Design review of a nanobody against a bacterial HMA domain-containing protein

The target was a bacterial HMA domain-containing protein.

Target sequence: MIQVKTSAKCAGCVAKIAEQLHTFLTPEQWSIDLSSPDKLLTVKADVPAEKVVEAVRAAGFKAELL

Starting nanobody, numbered sequentially along the chain: DVQLVESGGGLVQPGGSLRLSCAASESISRIPLMAWYRQGPGEQRELVAVILRDGATDYADSVKGRFTISRDNAKNMVYLLMSNLRPEDTAVYYCNRISGSPWGQGTQVTVSS

Predicted structure:
């Protein structure tokens, strides 16, 4: 399980991140909790953690691997 | 694979309202987000509204204050309530998991006097 702290603030931010993640993940393999202070992205897939971080940053948001 | 079927479109006058429905073939309660898109004549498909698993929503600037996306997990339905419709809202409307599923046939909304 990969966890990334993100700077996503809104549902539209999550949609942009989704566009990047769906190039290598299915919708069932990830989630973002906007109600949390960390806006935590959780990924349940056997992928490199750096690829997840890169996808969030490519969407235009800060990412910190936990 | 989740199948999504759009319905509820029609012909309405400017200022009118419609509610679009998106029926899912599987439970939507665990899907991180659902979205409505639209494609007008000769235009590219554009994101209109999104709703997250936790209920957070967002909208394209062109529809803010007029459209409301909602979901009913018990019925596996996502809705788009469209109010104060304008001719420029004329389009085929699609629901999707944002590049995460095949596009359906969509539902046509025509706003004309």
């Amino acid at each position: 399980m990969i966890q990334v702290k993100t700077s996503a603030k809104c549902a539209g931010c999550v949609a942009k991140i989704a566009e990047q993640l769906h190039t290598f993940l299915t919708p069932e393999q990830w989630s973002i909790d906007l109600s949390s202070p960390d806006k935590l992205l959780t990924v349940k897939a056997d992928v490199p953690a750096e690829k997840v971080v890169e996808a969030v940053r490519a969407a235009g948001f800060k990412a910190e691997l936990l | 694979d989740v199948q999504l079927v759009e319905s509820g479109g029609g012909l309405v006058q400017p200022g009118g309202s419609l509610r679009l429905s998106c029926a899912a073939s599987e439970s939507i309660s665990r899907i991180p987000l659902m979205a409505w898109y639209r494609q007008g004549p000769g235009e590219q498909r554009e994101l209109v509204a999104v709703i997250l698993r936790d209920g957070a929503t967002d909208y394209a600037d062109s529809v803010k204050g007029r459209f409301t996306i909602s979901r009913d997990n018990a019925k596996n339905m996502v809705y788009l309530l469209m109010s104060n419709l304008r001719p420029e809202d004329t389009a085929v409307y699609y629901c999707n998991r944002i590049s995460g599923s095949p596009w359906g046939q969509g539902t046509q909304v025509t706003v004309s006097s």

All structures and binding outcomes described here were computed, not measured.

V50G removed the side chain of the binder's Val50, a CDR2 residue that rested against the target's Ala11. When it was introduced into the starting design, which served as the reference, predicted binding declined sharply. The variant could not be placed reliably on the target. Glycine probably left a hollow and loosened the surrounding CDR2 surface.

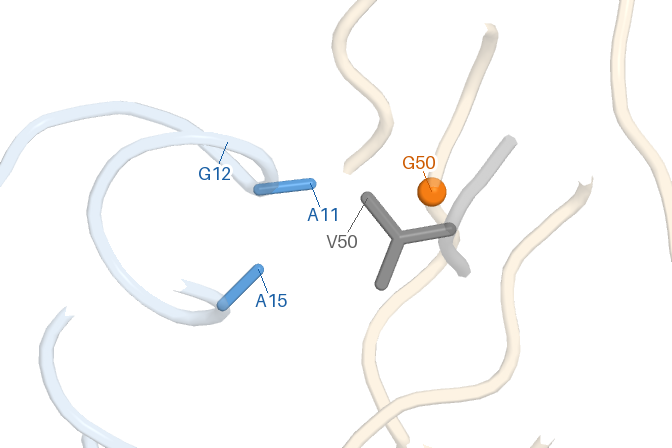
V50G, with the old side chain in gray, the new residue in orange and the target's Ala11, Gly12 and Ala15 in blue. Only one of the repeated predictions is pictured each time, with dashes for its possible hydrogen bonds; the text counts only contacts that most of the models share.

T57K replaced Thr57 of CDR2, which only grazed the target's Ala11. With this replacement, modelled binding stayed put. Lysine made the same marginal contact, suggesting that its length and charge were accommodated outside the interface.

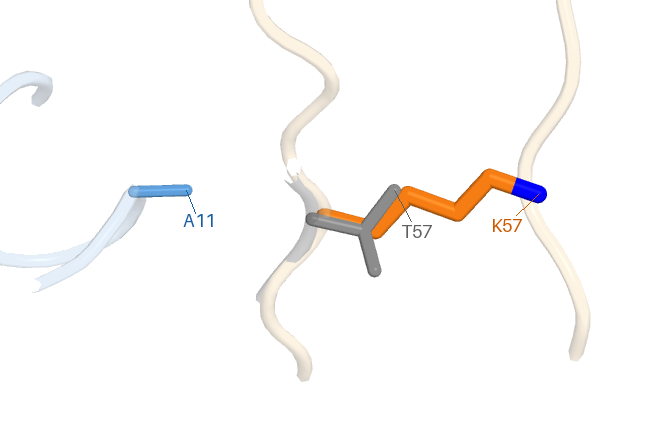
T57K beside the target's Ala11.

I98D altered CDR3, where Ile98 lay against the target's helical Ala15 and Glu19 and hydrogen-bonded to His22 through its backbone. In silico, the variant's affinity declined relative to the reference. No dependable binding geometry emerged. Aspartate likely gave up nonpolar contact while bringing a negative charge near Glu19.

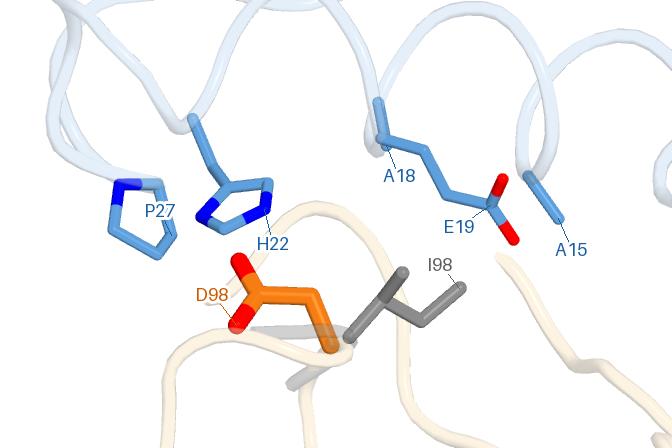
I98D with the target's Ala15, Ala18, Glu19, His22 and Pro27.

L33Y enlarged Leu33 of CDR1, which sat against the target's Ala18 and Trp30. Swapping it in left the nanobody a much weaker predicted binder. Its position on the target became uncertain. A space between helix and strand that suited leucine may have been too tight for a rigid ring with a polar tip.

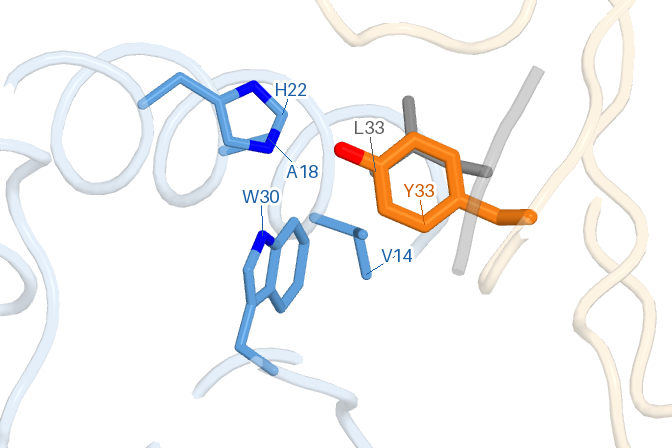
L33Y with the target's Val14, Ala18, His22 and Trp30.

D58Y replaced Asp58 of CDR2, which touched the target's Ala11 and Gly12 and hydrogen-bonded to the Gly12 backbone. When it was introduced, computed binding held steady. Tyrosine kept both contacts but not the hydrogen bond. Elsewhere, the binder's Leu33 reached the target's Val14, while its Val50 lost touch with Ala11. Either the hydrogen bond mattered little or the rearranged packing made up for it.

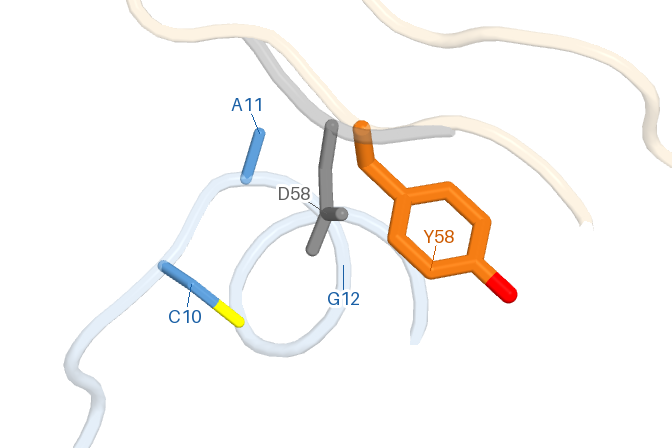
D58Y with the target's Cys10, Ala11 and Gly12.

L52F put a ring in place of Leu52, a CDR2 residue nestled among the target's Ala11, Val14 and Leu34. Predicted binding went down steeply. The model gave no trustworthy complex. Since phenylalanine is also hydrophobic, the likely problem was its bulk and flat shape.

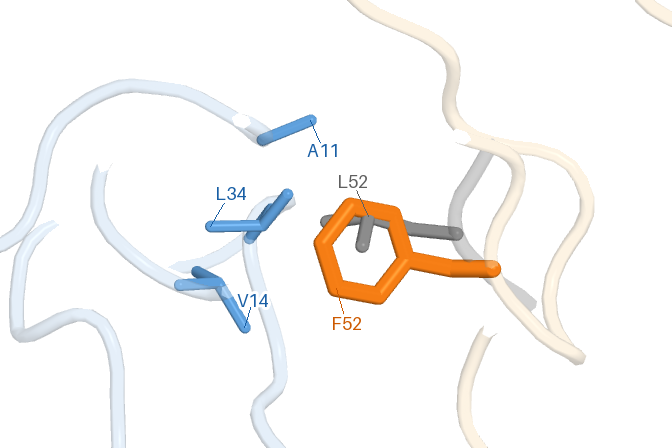
L52F with the target's Ala11, Val14 and Leu34.

V50Y exchanged the binder's Val50, next to the target's Ala11, for tyrosine. The variant's computed affinity fell far below that of the reference. It had no well-defined placement. Taken with the glycine result, this suggested a space that needed filling but could hold only a modest side chain.

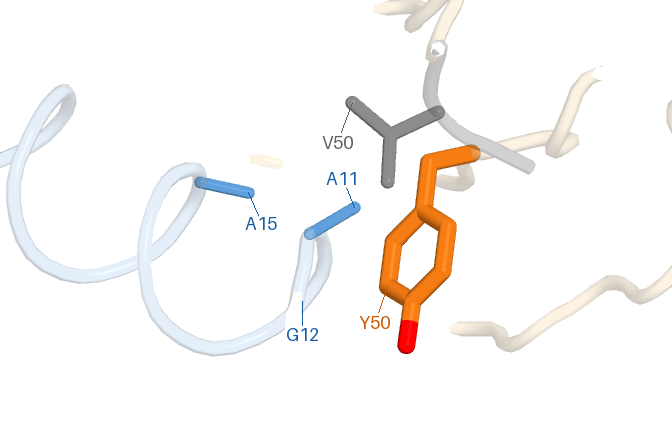
V50Y with the target's Ala11, Gly12 and Ala15.

L52Q offered a polar amide to the target's Ala11, Val14 and Leu34 in place of the binder's Leu52. The swap left a weaker predicted binder. The bound arrangement was again unresolved. Glutamine is close to leucine in size, so the likely cost was burying an amide among side chains that could not hydrogen-bond with it.

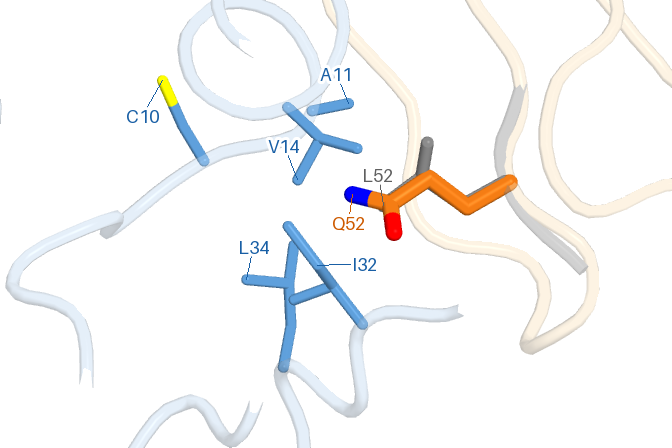
L52Q laid onto the reference pose, with the target's Cys10, Ala11, Val14, Ile32 and Leu34.

G55D added an acidic side chain at Gly55 of CDR2, which had no persistent contact with the target. When it was introduced, modelled binding was essentially unchanged. Aspartate found no lasting partner either and presumably faced solvent.

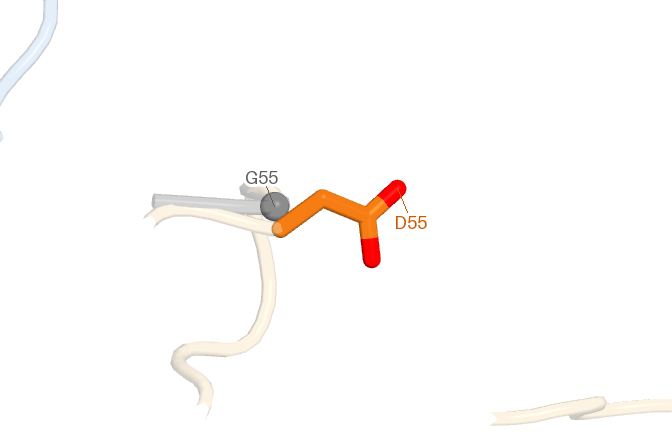
G55D, with no target residue near enough to be drawn.

L52I moved the branch point of the binder's Leu52, which contacted the target's Ala11, Val14 and Leu34. Predicted binding stayed level. Isoleucine retained all three partners. This patch appeared to need an aliphatic group of about leucine's volume, with some freedom in its branching.

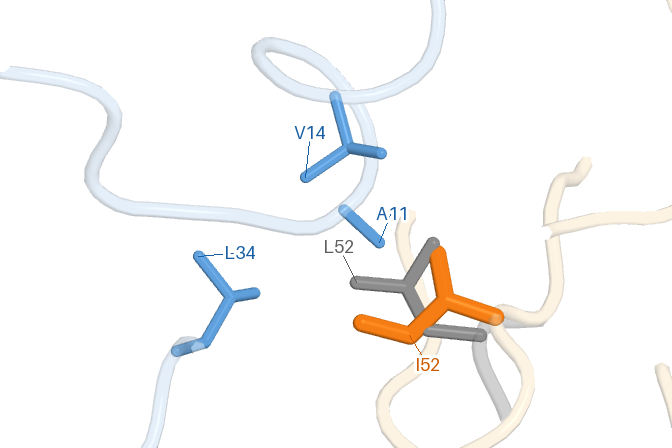
L52I with the target's Ala11, Val14 and Leu34.

T57S trimmed a methyl group from the binder's Thr57, at the fringe of the target's Ala11. In silico, affinity was on par with the reference. Serine still only brushed Ala11, and a new contact between the binder's Leu33 and the target's Val14 brought no evident benefit. As with lysine, this side chain seemed to matter little.

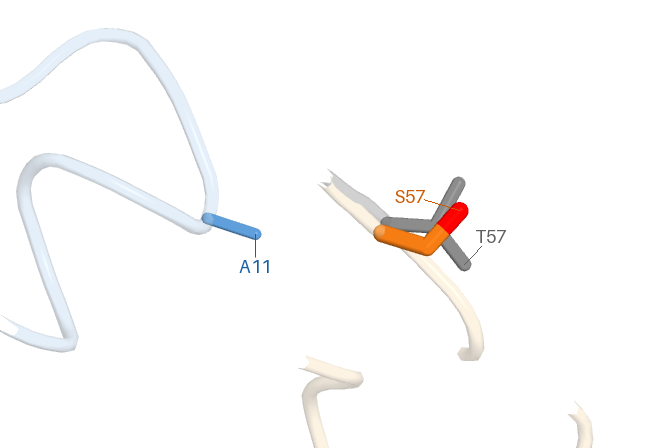
T57S beside the target's Ala11.

V50W placed tryptophan where the binder's Val50 met the target's Ala11. Swapping it in made for a far weaker predicted binder. No credible complex was obtained. Like tyrosine, the large ring probably could not fit so close to the target's helix.

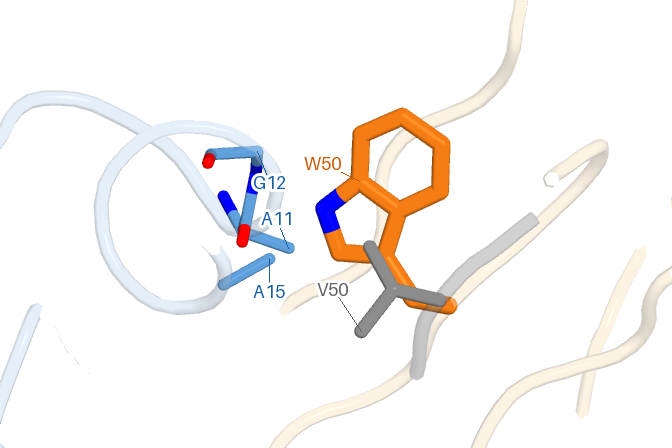
V50W with the target's Ala11, Gly12 and Ala15.

R97I replaced Arg97 of CDR3, which leaned on the target's Pro27 and formed a salt bridge with Glu28. When it was introduced, predicted binding improved greatly, and this variant became the reference. Ile97 kept the Pro27 contact and gained a backbone hydrogen bond to the target's His22. The binder's Ile31 also reached Pro27, and its Ile98 shifted from Ala15 to Ala18. The gain came despite losing the salt bridge and bringing the binder's Glu26 near the like-charged Glu28. A compact hydrophobic residue probably let the loops seat more closely, which outweighed an exposed ion pair.

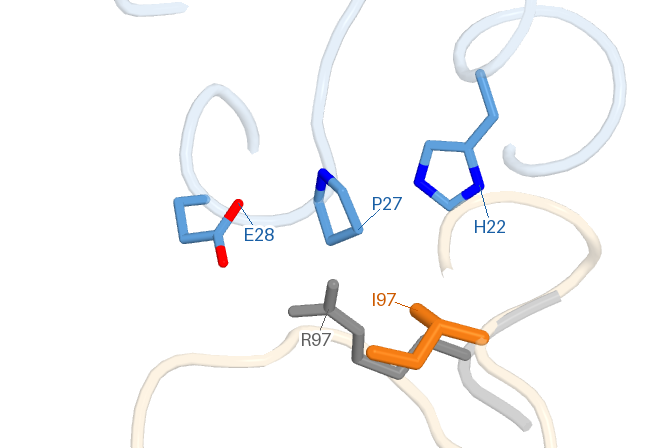
R97I with the target's His22, Pro27 and Glu28.

P32M, made on the R97I reference, replaced Pro32 of CDR1, which contacted the target's Pro27 and Trp30. Modelled binding went up, and the replacement was carried forward. Methionine gave up Pro27 but kept Trp30 and added Val14, Ser31, Ile32 and Leu34. Its long, flexible side chain apparently covered a stretch of the target's strand that proline could not reach. The hydrogen bond from the binder's Asp58 to Gly12 was lost, a further sign that it was dispensable.

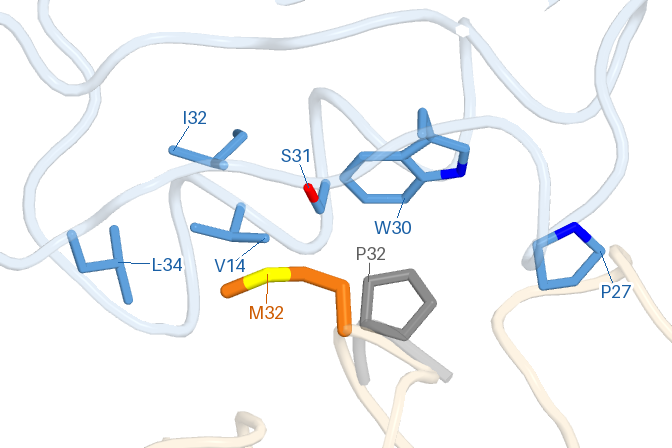
P32M with the target's Val14, Pro27, Trp30, Ser31, Ile32 and Leu34.

I31L changed Ile31 of CDR1, which lay against the target's Pro27 and Glu28. The variant's computed affinity matched that of the R97I + P32M reference, which was retained. Leucine kept both contacts, and the binder's Asp58 regained its hydrogen bond to Gly12. The two isomers seemed to cover this spot equally well.

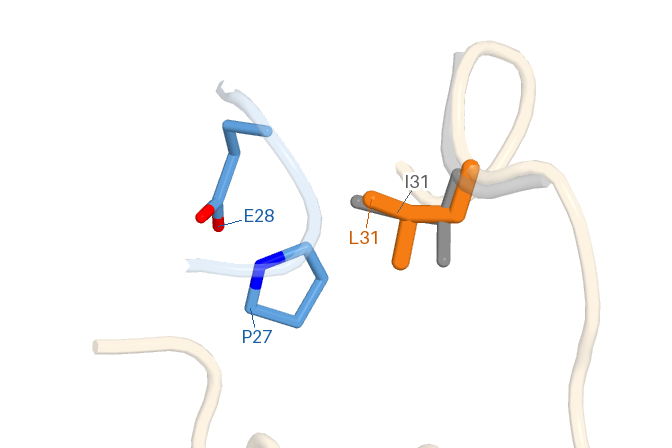
I31L with the target's Pro27 and Glu28.

L52R put a long, charged side chain where the binder's Leu52 met the target's Ala11, Val14 and Leu34. The swap left a much weaker predicted binder. The model could not settle on a placement. Arginine likely combined the drawbacks of phenylalanine and glutamine, being both too large and too polar for the patch.

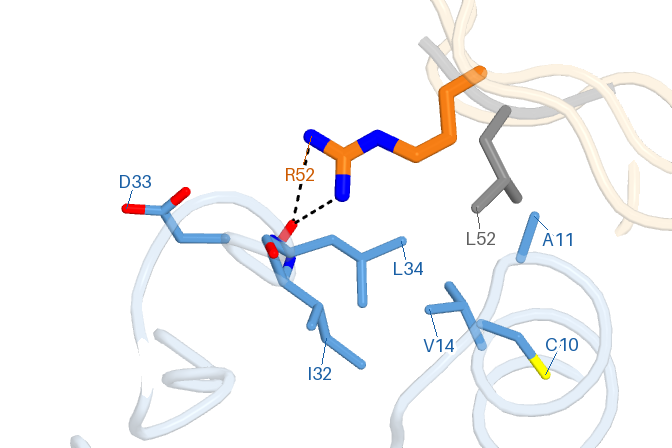
L52R with the target's Cys10, Ala11, Val14, Ile32, Asp33 and Leu34.

G100T gave a side chain to Gly100 of CDR3, which lightly touched the target's His22 and Pro27. When it was introduced, predicted binding declined. Threonine pressed against His22, the binder's Val50 and Asp58 recovered their Ala11 contact and Gly12 hydrogen bond respectively, and its Glu26 moved away from Glu28. These seemingly favorable changes did not explain the result. The loop may have needed glycine's backbone freedom.

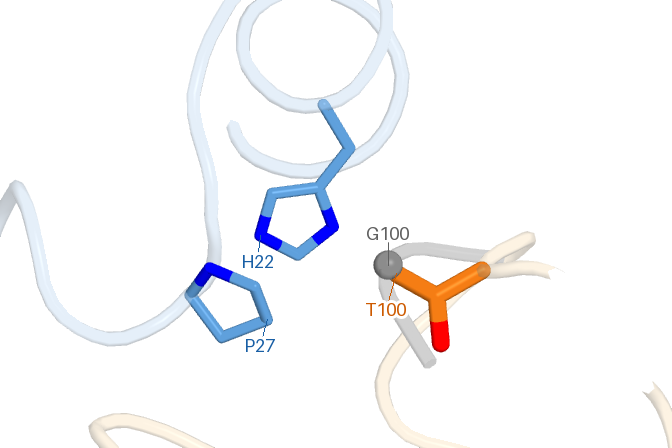
G100T with the target's His22 and Pro27.

A56M lengthened Ala56 of CDR2, which just reached the target's Ala11. Computed binding went up, and the variant became the reference. Met56 lay against the target's Cys10, Ala11 and Leu34. The binder's Met32 no longer touched Leu34, and its Asp58 again hydrogen-bonded to Gly12. The longer side chain probably extended the nonpolar interface onto loop surface that alanine had left uncovered.

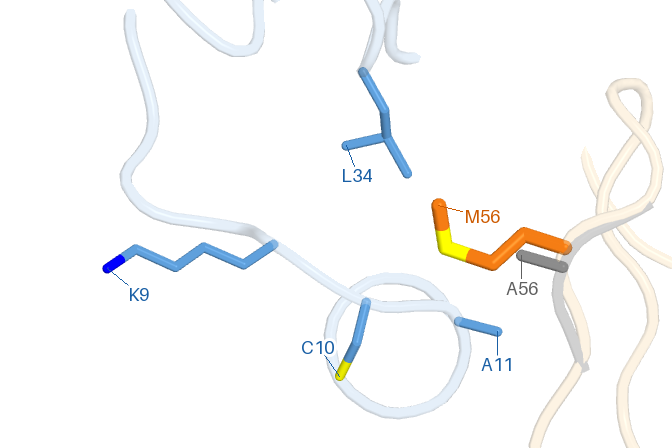
A56M with the target's Lys9, Cys10, Ala11 and Leu34.

The best design overall was R97I + P32M + A56M. It had a confidently modelled interface and was predicted to bind far better than the starting nanobody.

Final sequence: DVQLVESGGGLVQPGGSLRLSCAASESISRIMLMAWYRQGPGEQRELVAVILRDGMTDYADSVKGRFTISRDNAKNMVYLLMSNLRPEDTAVYYCNIISGSPWGQGTQVTVSS

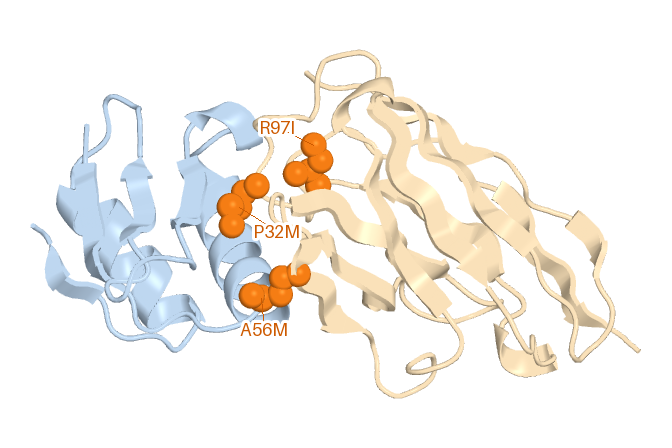
The final complex, with the target in pale blue, the binder in pale orange and the side chains that differ from the start as orange spheres.

The predictions favored a largely nonpolar binder surface covering the target's helix from Ala11 to His22, Pro27, and the stretch from Trp30 to Leu34. At the center, they favored closely fitted aliphatic side chains on the binder: Leu33 against Val14, Ala15, Ala18 and Trp30; Val50 against the helix, at Ala15 in the final model; and leucine or isoleucine at 52 against Ala11 and Val14. In CDR3, they favored Ile97 against Pro27 and Ile98 against Ala18 and Glu19, both with backbone hydrogen bonds to His22. Flexible methionines suited binder positions 32 and 56, where they reached the target's strand and its Cys10 and Leu34 loops.

The replacements tried at binder positions 31, 55, 57 and 58 made little predicted difference, and neither the salt bridge to Glu28 nor the hydrogen bond to Gly12 appeared necessary. The predictions argued against aromatic rings at 33, 50 and 52, glycine at 50, polar or charged groups at 52, aspartate at 98 and threonine in place of Gly100.